# Antibody mutations at the surface of a PH domain-containing protein

We begin with an antibody Fv that the modelling cannot place reliably on its target, a PH (Pleckstrin Homology) domain-containing protein. Every structure and outcome here is computed, and none is confirmed by experiment.

The target: MEFLITGLSSALIMIVVRRLNKENYFDRPELTFTDEGEFVRVRSTSYARFYKTKGRLIKKSHIVKIQKAGCLSIFYKSTFAIDISVHPKNRDKIFEQAKSLFKNAEPVEIDMTS

The starting design: VH: QVQLQESGPGLVKPSETLSLTCTVSGFSASTAAVHWVRQAPGKGLEWLGVILDDGDTYYNTPFTSRLTISVDTSKNQFSLKLSSVTAADTAVYYCARLEYYTIAHWGQGTLVTVSS VL: EIVLTQSPDFQSVTPKEKVTITCRASQSVTTYLHWYQQKPDQSPKLLIKHASTLVSGIPSRFSGSGSGTDFTLTINSLEAEDAATYYCQQNYNDTATFGQGTKLEIK

Modelled complex:
């Protein structure tokens, strides 16, 4: 009796976790960029998005390149850089959003599969 | 060719303000970011801060209350001011320019000694 | 704050031998780590950018590798002119830091 209940609970947990991943519950890509006029608030990790941290405030005019490769990267005029960690299924959408937010930055795509 | 040249007094008294100038050529001060780095005698390199082409600055955390980096585009000059200096601020001071997202063009450096 | 720790602090090396210098970051810097050479009374000189990219004009005996927290600078056949202090430097996020340096001398 007890192991049957435990076995069912484990199976239900796996189903719930799988469903949460399909719905982006942990990755929360919609919280990656918040447009604040001259600035964009960036939450570059799933941790920052899941817990809704204050993230990092970036001045749009300081960004010169946006790169999509094995991950997304944002490059500053000052030499600094930030990698955006999102689930691969969300990467293309977040890259397009970045292009619309950082209009003066050069978009670059690098094919990492060859 | 891109050149950067630091200048300023070699000796500063404790509690006073250290003031340096970086004169640049081969690029306009209005179009590039310039970094400041220092090196105490026999020690390693320490990043101080950077000024962007729009005049905005980023400072290393320990220096945020004492450091001011500025630019005078009409003179093609960058300036560094470090207030309330102590003997720990004795160092060779460099200004440096980016190339390809790395700090690649360095000035020759100028030694500043903090002593009574 | 990201701390870079180099190893060793000092090394005396025979010409033509292979030299390996390591740099360990306290947090991941992905590939935003660079290597500099500094000879006495000279400004630092960039050797390797972005962990593994050799800067134009730098001899091919220099190479870099690593990502995340562990990085290596390699000199495959040491020459006398390579006697210098070597620094790693990171610029991930909104700060820049240097390692403490590794001094190479020729035996």
């Amino acid at each position: 009796m007890e192991f049957l209940i435990t076995g069912l609970s484990s199976a239900l947990i796996m189903i719930v976790v799988r469903r949460l991943n399909k719905e982006n519950y942990f990755d929360r890509p919609e919280l990656t960029f918040t447009d604040e006029g001259e600035f964009v608030r960036v939450r570059s990790t799933s941790y920052a998005r899941f817990y809704k941290t204050k993230g990092r405030l970036i001045k749009k005019s300081h960004i010169v390149k946006i790169q999509k490769a094995g991950c997304l990267s944002i490059f500053y005029k000052s030499t600094f850089a930030i990698d955006i960690s999102v689930h691969p299924k969300n990467r293309d959408k977040i890259f397009e959003q970045a292009k619309s937010l950082f209009k003066n930055a050069e978009p670059v795509e690098i094919d990492m599969t060859s | 060719q891109v050149q950067l040249q630091e200048s300023g007094p070699g000796l500063v008294k404790p509690s006073e303000t250290l003031s340096l100038t970086c004169t640049v050529s081969g690029f306009s001060a209005s179009t590039a970011a310039v970094h400041w780095v220092r090196q105490a005698p026999g020690k390693g390199l320490e990043w101080l801060g950077v000024i962007l082409d729009d005049g905005d600055t980023y400072y290393n955390t320990p220096f945020t209350s004492r450091l001011t980096i500025s630019v005078d585009t009409s003179k093609n000059q960058f300036s560094l001011k470090l207030s309330s200096v102590t003997a720990a601020d004795t160092a060779v001071y460099y200004c440096a320019r980016l190339e390809y997202y790395t700090i690649a063009h360095w000035g020759q450096g100028t030694l500043v000694t903090v002593s009574s | 704050e990201i701390v870079l720790t180099q190893s060793p602090d000092f090394q005396s090396v025979t010409p033509k031998e292979k030299v390996t210098i390591t740099c360990r970051a306290s947090q991941s810097v992905t590939t935003y780590l660079h290597w500099y050479q500094q000879k006495p009374d000279q400004s630092p000189k960039l050797l390797i950018k972005h962990a593994s990219t050799l800067v134009s004009g730098i001899p091919s005996r220099f190479s870099g590798s690593g990502s995340g927290t562990d990085f290596t600078l390699t000199i495959n056949s040491l020459e006398a002119e390579d006697a210098a202090t070597y620094y790693c430097q990171q610029n991930y996020n909104d700060t820049a830091t240097f390692g403490q340096g590794t001094k190479l001398e020729i035996k």

Antibody residues are marked HC for heavy chain or LC for light chain, and unmarked residues belong to the target. Numbering runs sequentially along each chain. Each mutant is made from, and compared with, the best design so far, which we call the incumbent.

## HC H35Y + LC N91S

HC H35Y + LC N91S is predicted to diminish binding. One mutation enlarges a ring in CDR-H1, and the other shortens a polar side chain in CDR-L3. Neither design has a dependable pose, so contacts cannot tell us why.

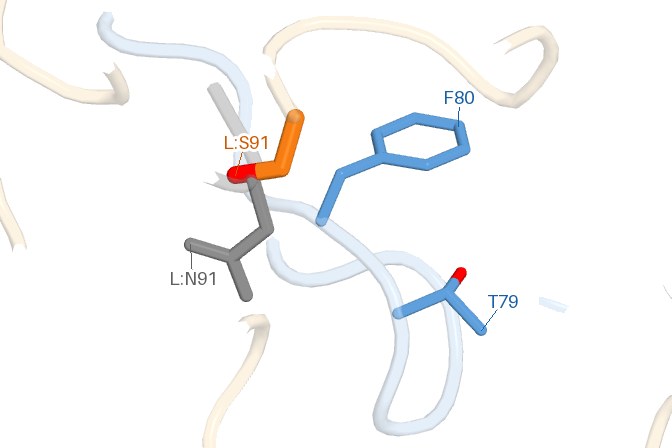
LC N91S beside target Thr79 and Phe80, with the old side chain gray, the new one orange and the target's residues blue. These views use one predicted model apiece and draw its polar contacts as dashes; the discussion ignores those that don't recur across predictions.

## HC A33N

With HC A33N, predicted binding is essentially unchanged. A methyl group in CDR-H1 gives way to an amide capable of hydrogen bonding, but the antibody's placement stays uncertain. We keep the starting design.

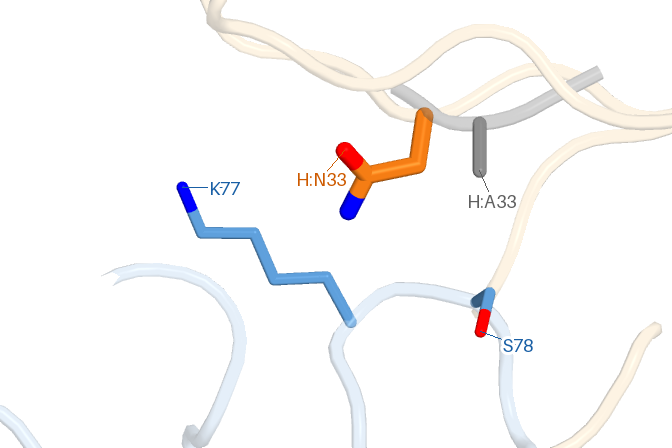
HC A33N beside target Lys77 and Ser78.

## LC Y32R + LC D94I

LC Y32R + LC D94I underperforms in silico. The pair trades an aromatic ring for a positive charge and an acid for a hydrocarbon. Again, we have no trustworthy contacts to explain the result.

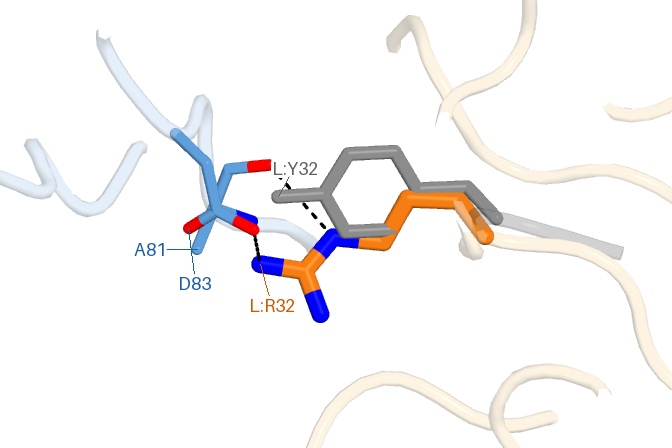
LC Y32R near target Ala81 and Asp83, with the old binder laid onto the new pose.

## LC N93G

LC N93G is predicted to boost binding greatly, and this mutant becomes the incumbent. The antibody now takes a defined position, with the backbone of LC Gly93, in CDR-L3, hydrogen-bonded to the backbone of Ala81 in a target strand. Glycine has no side chain and unusual backbone freedom, which plausibly lets the loop lie close against that strand.

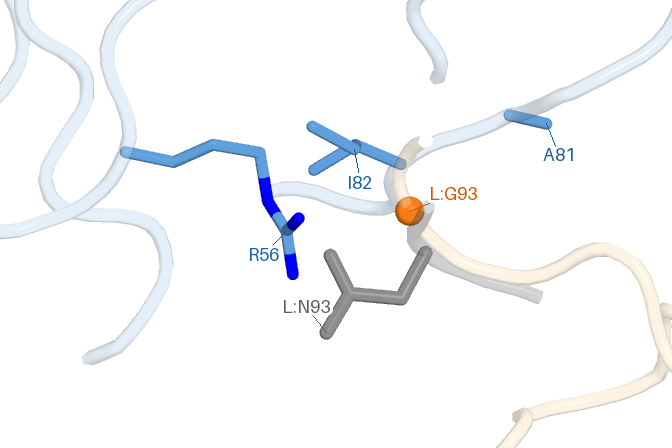
LC N93G with target Arg56, Ala81 and Ile82.

## LC D94G

A glycine next door, LC D94G, is disfavored by the calculation. LC Asp94 forms a salt bridge with Arg56 and rests against Tyr76, whereas glycine only grazes Arg56 and Phe80. Losing the charge pair is a likely cost, and the aspartate stays.

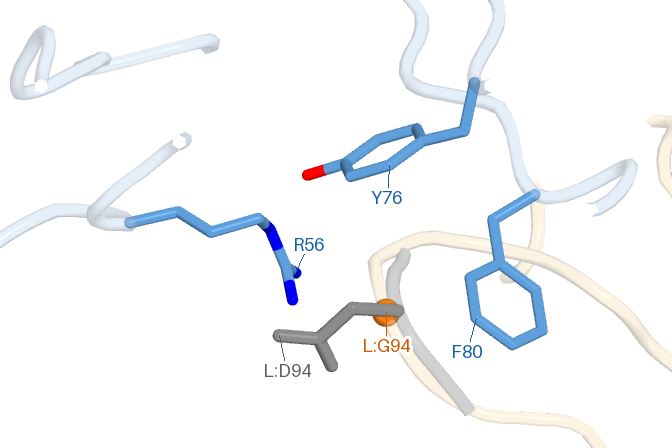
LC D94G with target Arg56, Tyr76 and Phe80.

## LC T30D

LC T30D is predicted to destabilize the complex severely. In CDR-L1, LC Thr30 lies against Asp83 and hydrogen-bonds to it, while the mutant has no reliable placement. Replacing a hydroxyl with a carboxylate probably sets two negative charges against each other.

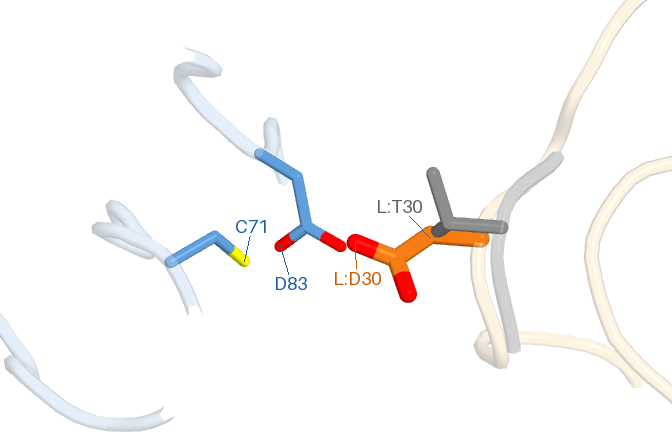
LC T30D near target Cys71 and Asp83, with the mutant laid onto the earlier design's pose.

## HC V50H

With HC V50H, predicted binding is sharply reduced. HC Val50, in CDR-H2, nestles against Ser78 and Phe80, and with histidine the pose becomes uncertain. A larger, more polar ring may simply not fit this space.

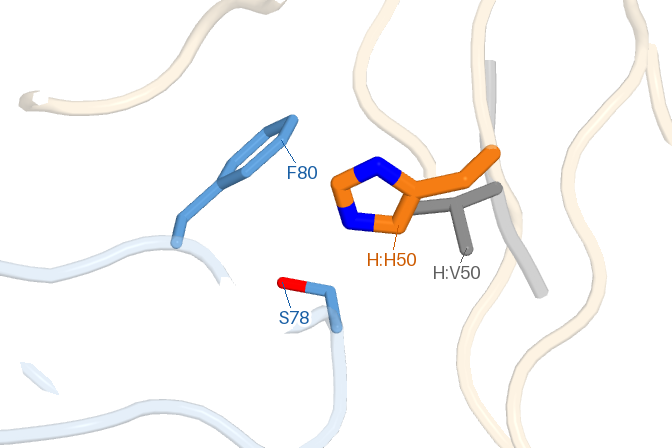
HC V50H beside target Ser78 and Phe80.

## LC T30S + LC A96I

LC T30S + LC A96I outperforms the incumbent in silico, and we carry both mutations forward. LC Ser30 keeps the hydrogen bond to Asp83 while giving up threonine's packing. LC Ile96, in CDR-L3, meets Phe80 as alanine does, and elsewhere the backbone of HC Tyr101 gains a hydrogen bond to Thr79. Isoleucine may cover the phenyl ring more fully, but we cannot credit either mutation alone.

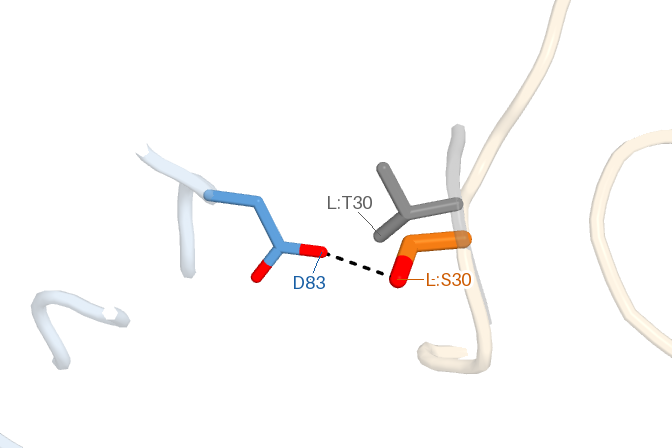
LC T30S beside target Asp83.

## HC A33N + LC N91T

HC A33N + LC N91T is predicted to stabilize the complex, giving us a new incumbent. Where alanine merely brushes Lys77 and Ser78, HC Asn33 settles against Ser78. LC Thr91 loses one of asparagine's hydrogen bonds to Thr79, but still lies against that residue and bonds to the backbones of Thr79 and Ala81.

The neighbors adjust too. HC His35 switches its hydrogen bond from the backbone of Ser78 to its side chain. HC His35 and HC Val50 gain contact with Phe80, while HC Val50 and HC Leu52 leave Ser78. HC A33N alone is neutral in the starting design, but that different background cannot settle which mutation matters here.

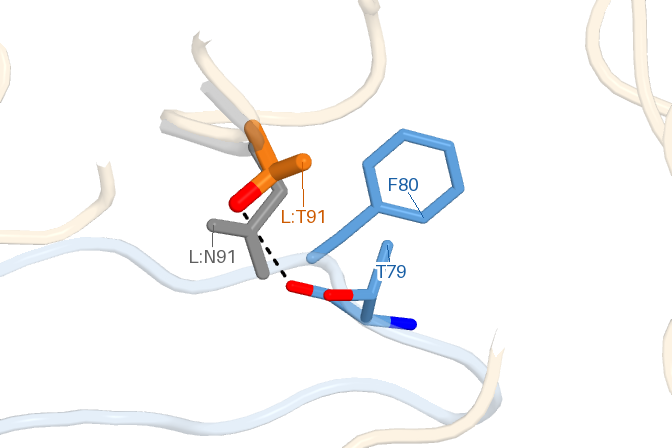
LC N91T with target Thr79 and Phe80.

## HC L52Y + HC Y100V

HC L52Y + HC Y100V is strongly disfavored by the calculation. In the incumbent, HC Leu52 lies against His62 and Lys77, while HC Tyr100, in CDR-H3, covers Phe75 and shares a backbone hydrogen bond with Ser78. The mutant cannot be placed with confidence. Crowding at the first site, lost aromatic contact at the second, or both could be responsible.

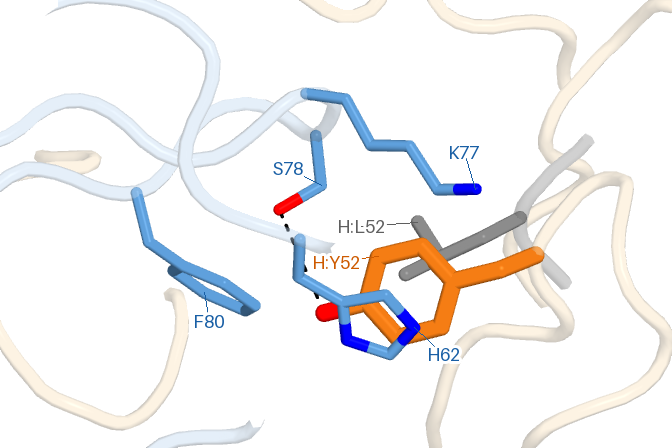
HC L52Y among target His62, Lys77, Ser78 and Phe80.

## HC L98N + LC I96S

HC L98N + LC I96S leaves predicted binding about the same, so the incumbent stands. HC Leu98 bonds to Ser78 through its backbone; asparagine instead rests on Ser78 and hydrogen-bonds to the backbones of Lys77 and Thr79. LC Ser96 still touches Phe80. Among other shifts, HC Tyr101 gains contact with Phe75 and HC Val50 loses Phe80. The gains and losses may roughly cancel.

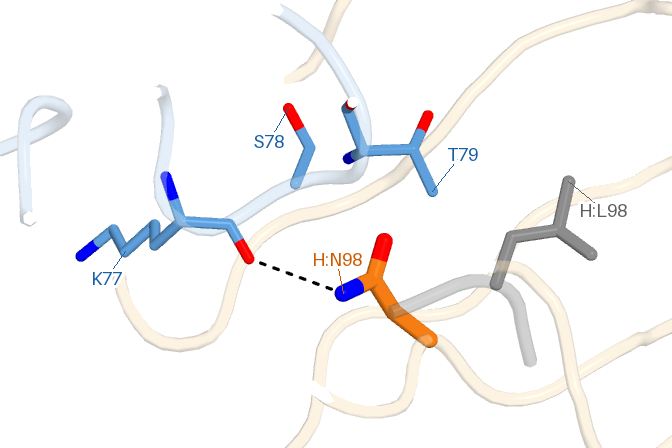
HC L98N with target Lys77, Ser78 and Thr79.

## HC Y58A + LC D94E

HC Y58A + LC D94E is predicted to diminish binding greatly. HC Tyr58, in CDR-H2, leans on the helical residue His62 and hydrogen-bonds to it, whereas alanine makes no lasting contact. LC Glu94 keeps aspartate's charge yet loses the salt bridge, only skimming Arg56 and Phe80. That bridge seems to depend on side-chain length as well as charge, though either mutation could drive the outcome.

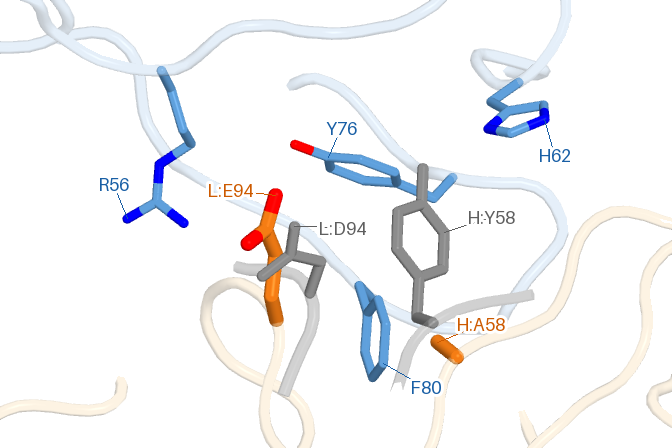
LC D94E and HC Y58A with target Arg56, His62, Tyr76 and Phe80.

## HC Y100H

HC Y100H underperforms by a wide margin in silico. Tyrosine's contact with Phe75 and its backbone bond to Ser78 both disappear, and histidine finds no consistent partner. This mutation stands alone, so it points directly to the position: the smaller, more polar ring seems unable to hold CDR-H3 against Phe75.

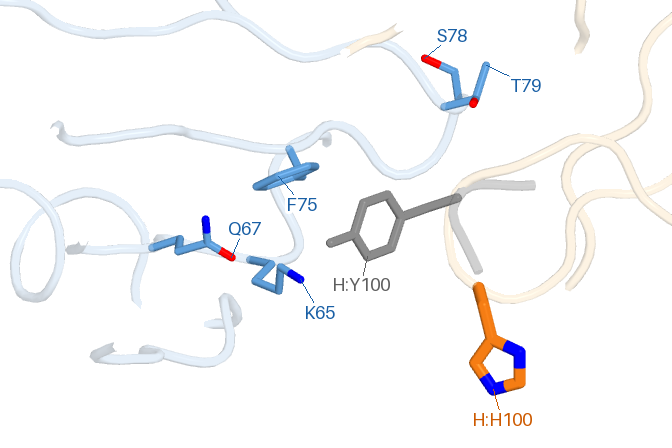
HC Y100H with target Lys65, Gln67, Phe75, Ser78 and Thr79.

## HC E99S + LC D94L

For HC E99S + LC D94L, predicted binding is reduced. HC position 99 stays at the fringe of the Ser78–Thr79 loop with either side chain. LC Leu94 gains nonpolar contact with Tyr76 and Phe80 but cannot pair with Arg56, and the salt bridge from HC Asp54 to Lys77 also goes. The new packing apparently does not repay the lost charge pairs.

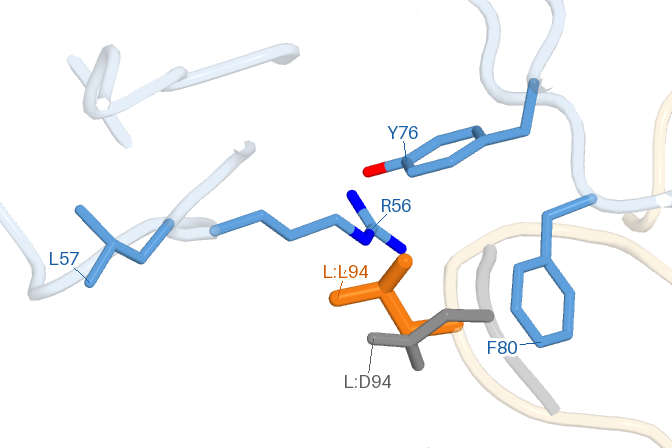
LC D94L with target Arg56, Leu57, Tyr76 and Phe80.

## HC E99T + HC Y100M

HC E99T + HC Y100M is predicted to destabilize the complex. HC Thr99, like glutamate, remains peripheral. HC Met100 retains contact with Phe75 and reaches Lys65, but the backbone bond to Ser78 is lost. A flexible chain may supply hydrophobic surface without positioning the loop as tyrosine does, although the two mutations are not separated here.

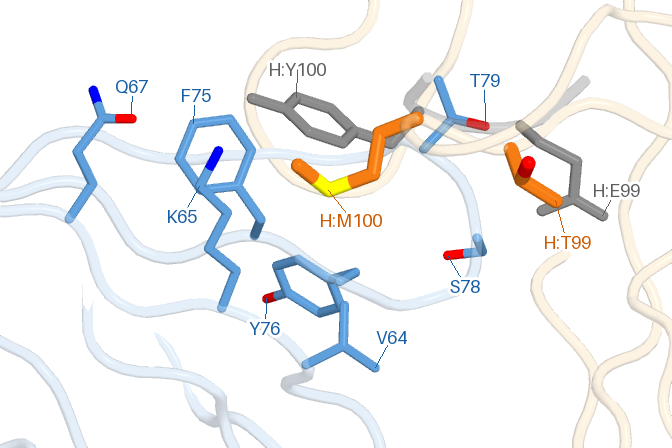
HC Y100M and HC E99T with target residues including Lys65, Phe75, Ser78 and Thr79.

## LC G93I

LC G93I is heavily disfavored by the calculation. Isoleucine keeps the backbone bond to Ala81 and even adds contacts with Arg56 and Ile82. Across the interface, however, HC Asn33 and HC Leu98 lose their interactions with Ser78, and HC His35 leaves Phe80. Bulk here may shift the whole antibody, which would fit glycine ranking far above both asparagine and isoleucine.

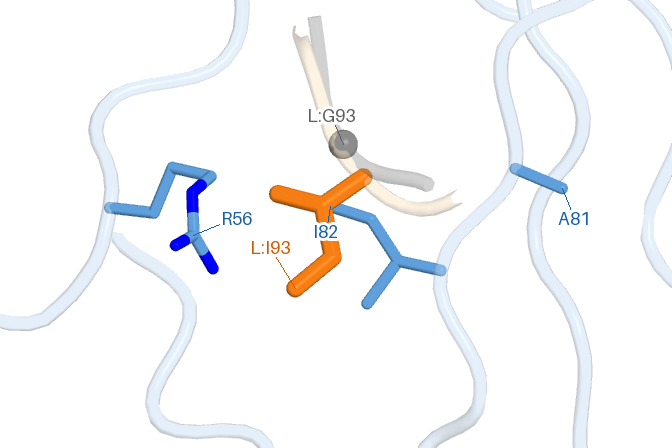
LC G93I with target Arg56, Ala81 and Ile82.

## HC A33N + LC T30S + LC N91T + LC N93G + LC A96I

The best design in the series carries these five mutations. It far outperforms the start in silico, and its interface is predicted with confidence.

Its sequence: VH: QVQLQESGPGLVKPSETLSLTCTVSGFSASTANVHWVRQAPGKGLEWLGVILDDGDTYYNTPFTSRLTISVDTSKNQFSLKLSSVTAADTAVYYCARLEYYTIAHWGQGTLVTVSS VL: EIVLTQSPDFQSVTPKEKVTITCRASQSVSTYLHWYQQKPDQSPKLLIKHASTLVSGIPSRFSGSGSGTDFTLTINSLEAEDAATYYCQQTYGDTITFGQGTKLEIK

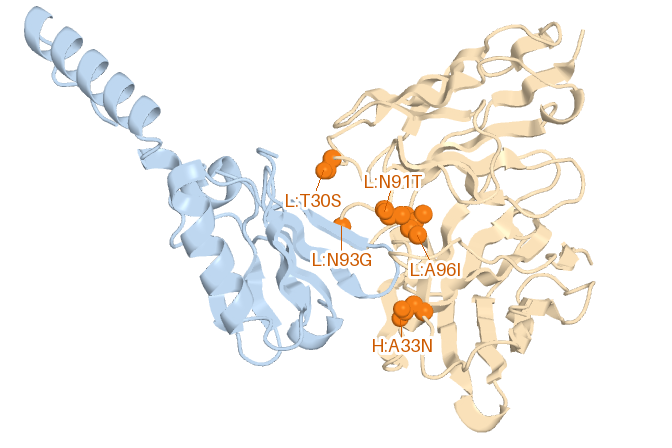
The whole final complex, with the target pale blue, the binder pale orange and the side chains that differ from the start as orange spheres.

So what does this target want? The predictions favor a binder that grips the Ser78–Thr79 loop and its flanking strands, backbone to backbone. LC Thr91 and LC Gly93 bond to Ala81, and LC position 93 does best with no side chain. HC Tyr100 bonds to Ser78 while its large aromatic ring covers Phe75. Phe80 is surrounded by a mostly nonpolar set: HC His35, HC Trp47, a compact HC Val50 and LC Ile96, although serine is tolerated at that last position alongside HC L98N.

Around this core, the predictions favor matched polar partners. Asp83 takes hydroxyls from LC Ser30 and LC Tyr32. The basic residues take aspartates: LC Asp94 for Arg56, HC Asp53 and HC Asp54 for Lys77, and HC Asp56 for Lys59. His62 sits against HC Leu52 and HC Tyr58, though these two are varied only in paired mutations.

The calculations argue against bulk at LC position 93, an acid facing Asp83, histidine in place of HC Val50, and giving up HC Tyr100 or LC Asp94. Extra local contact does not appear to help when it comes at the cost of a salt bridge or the hold on the central loop.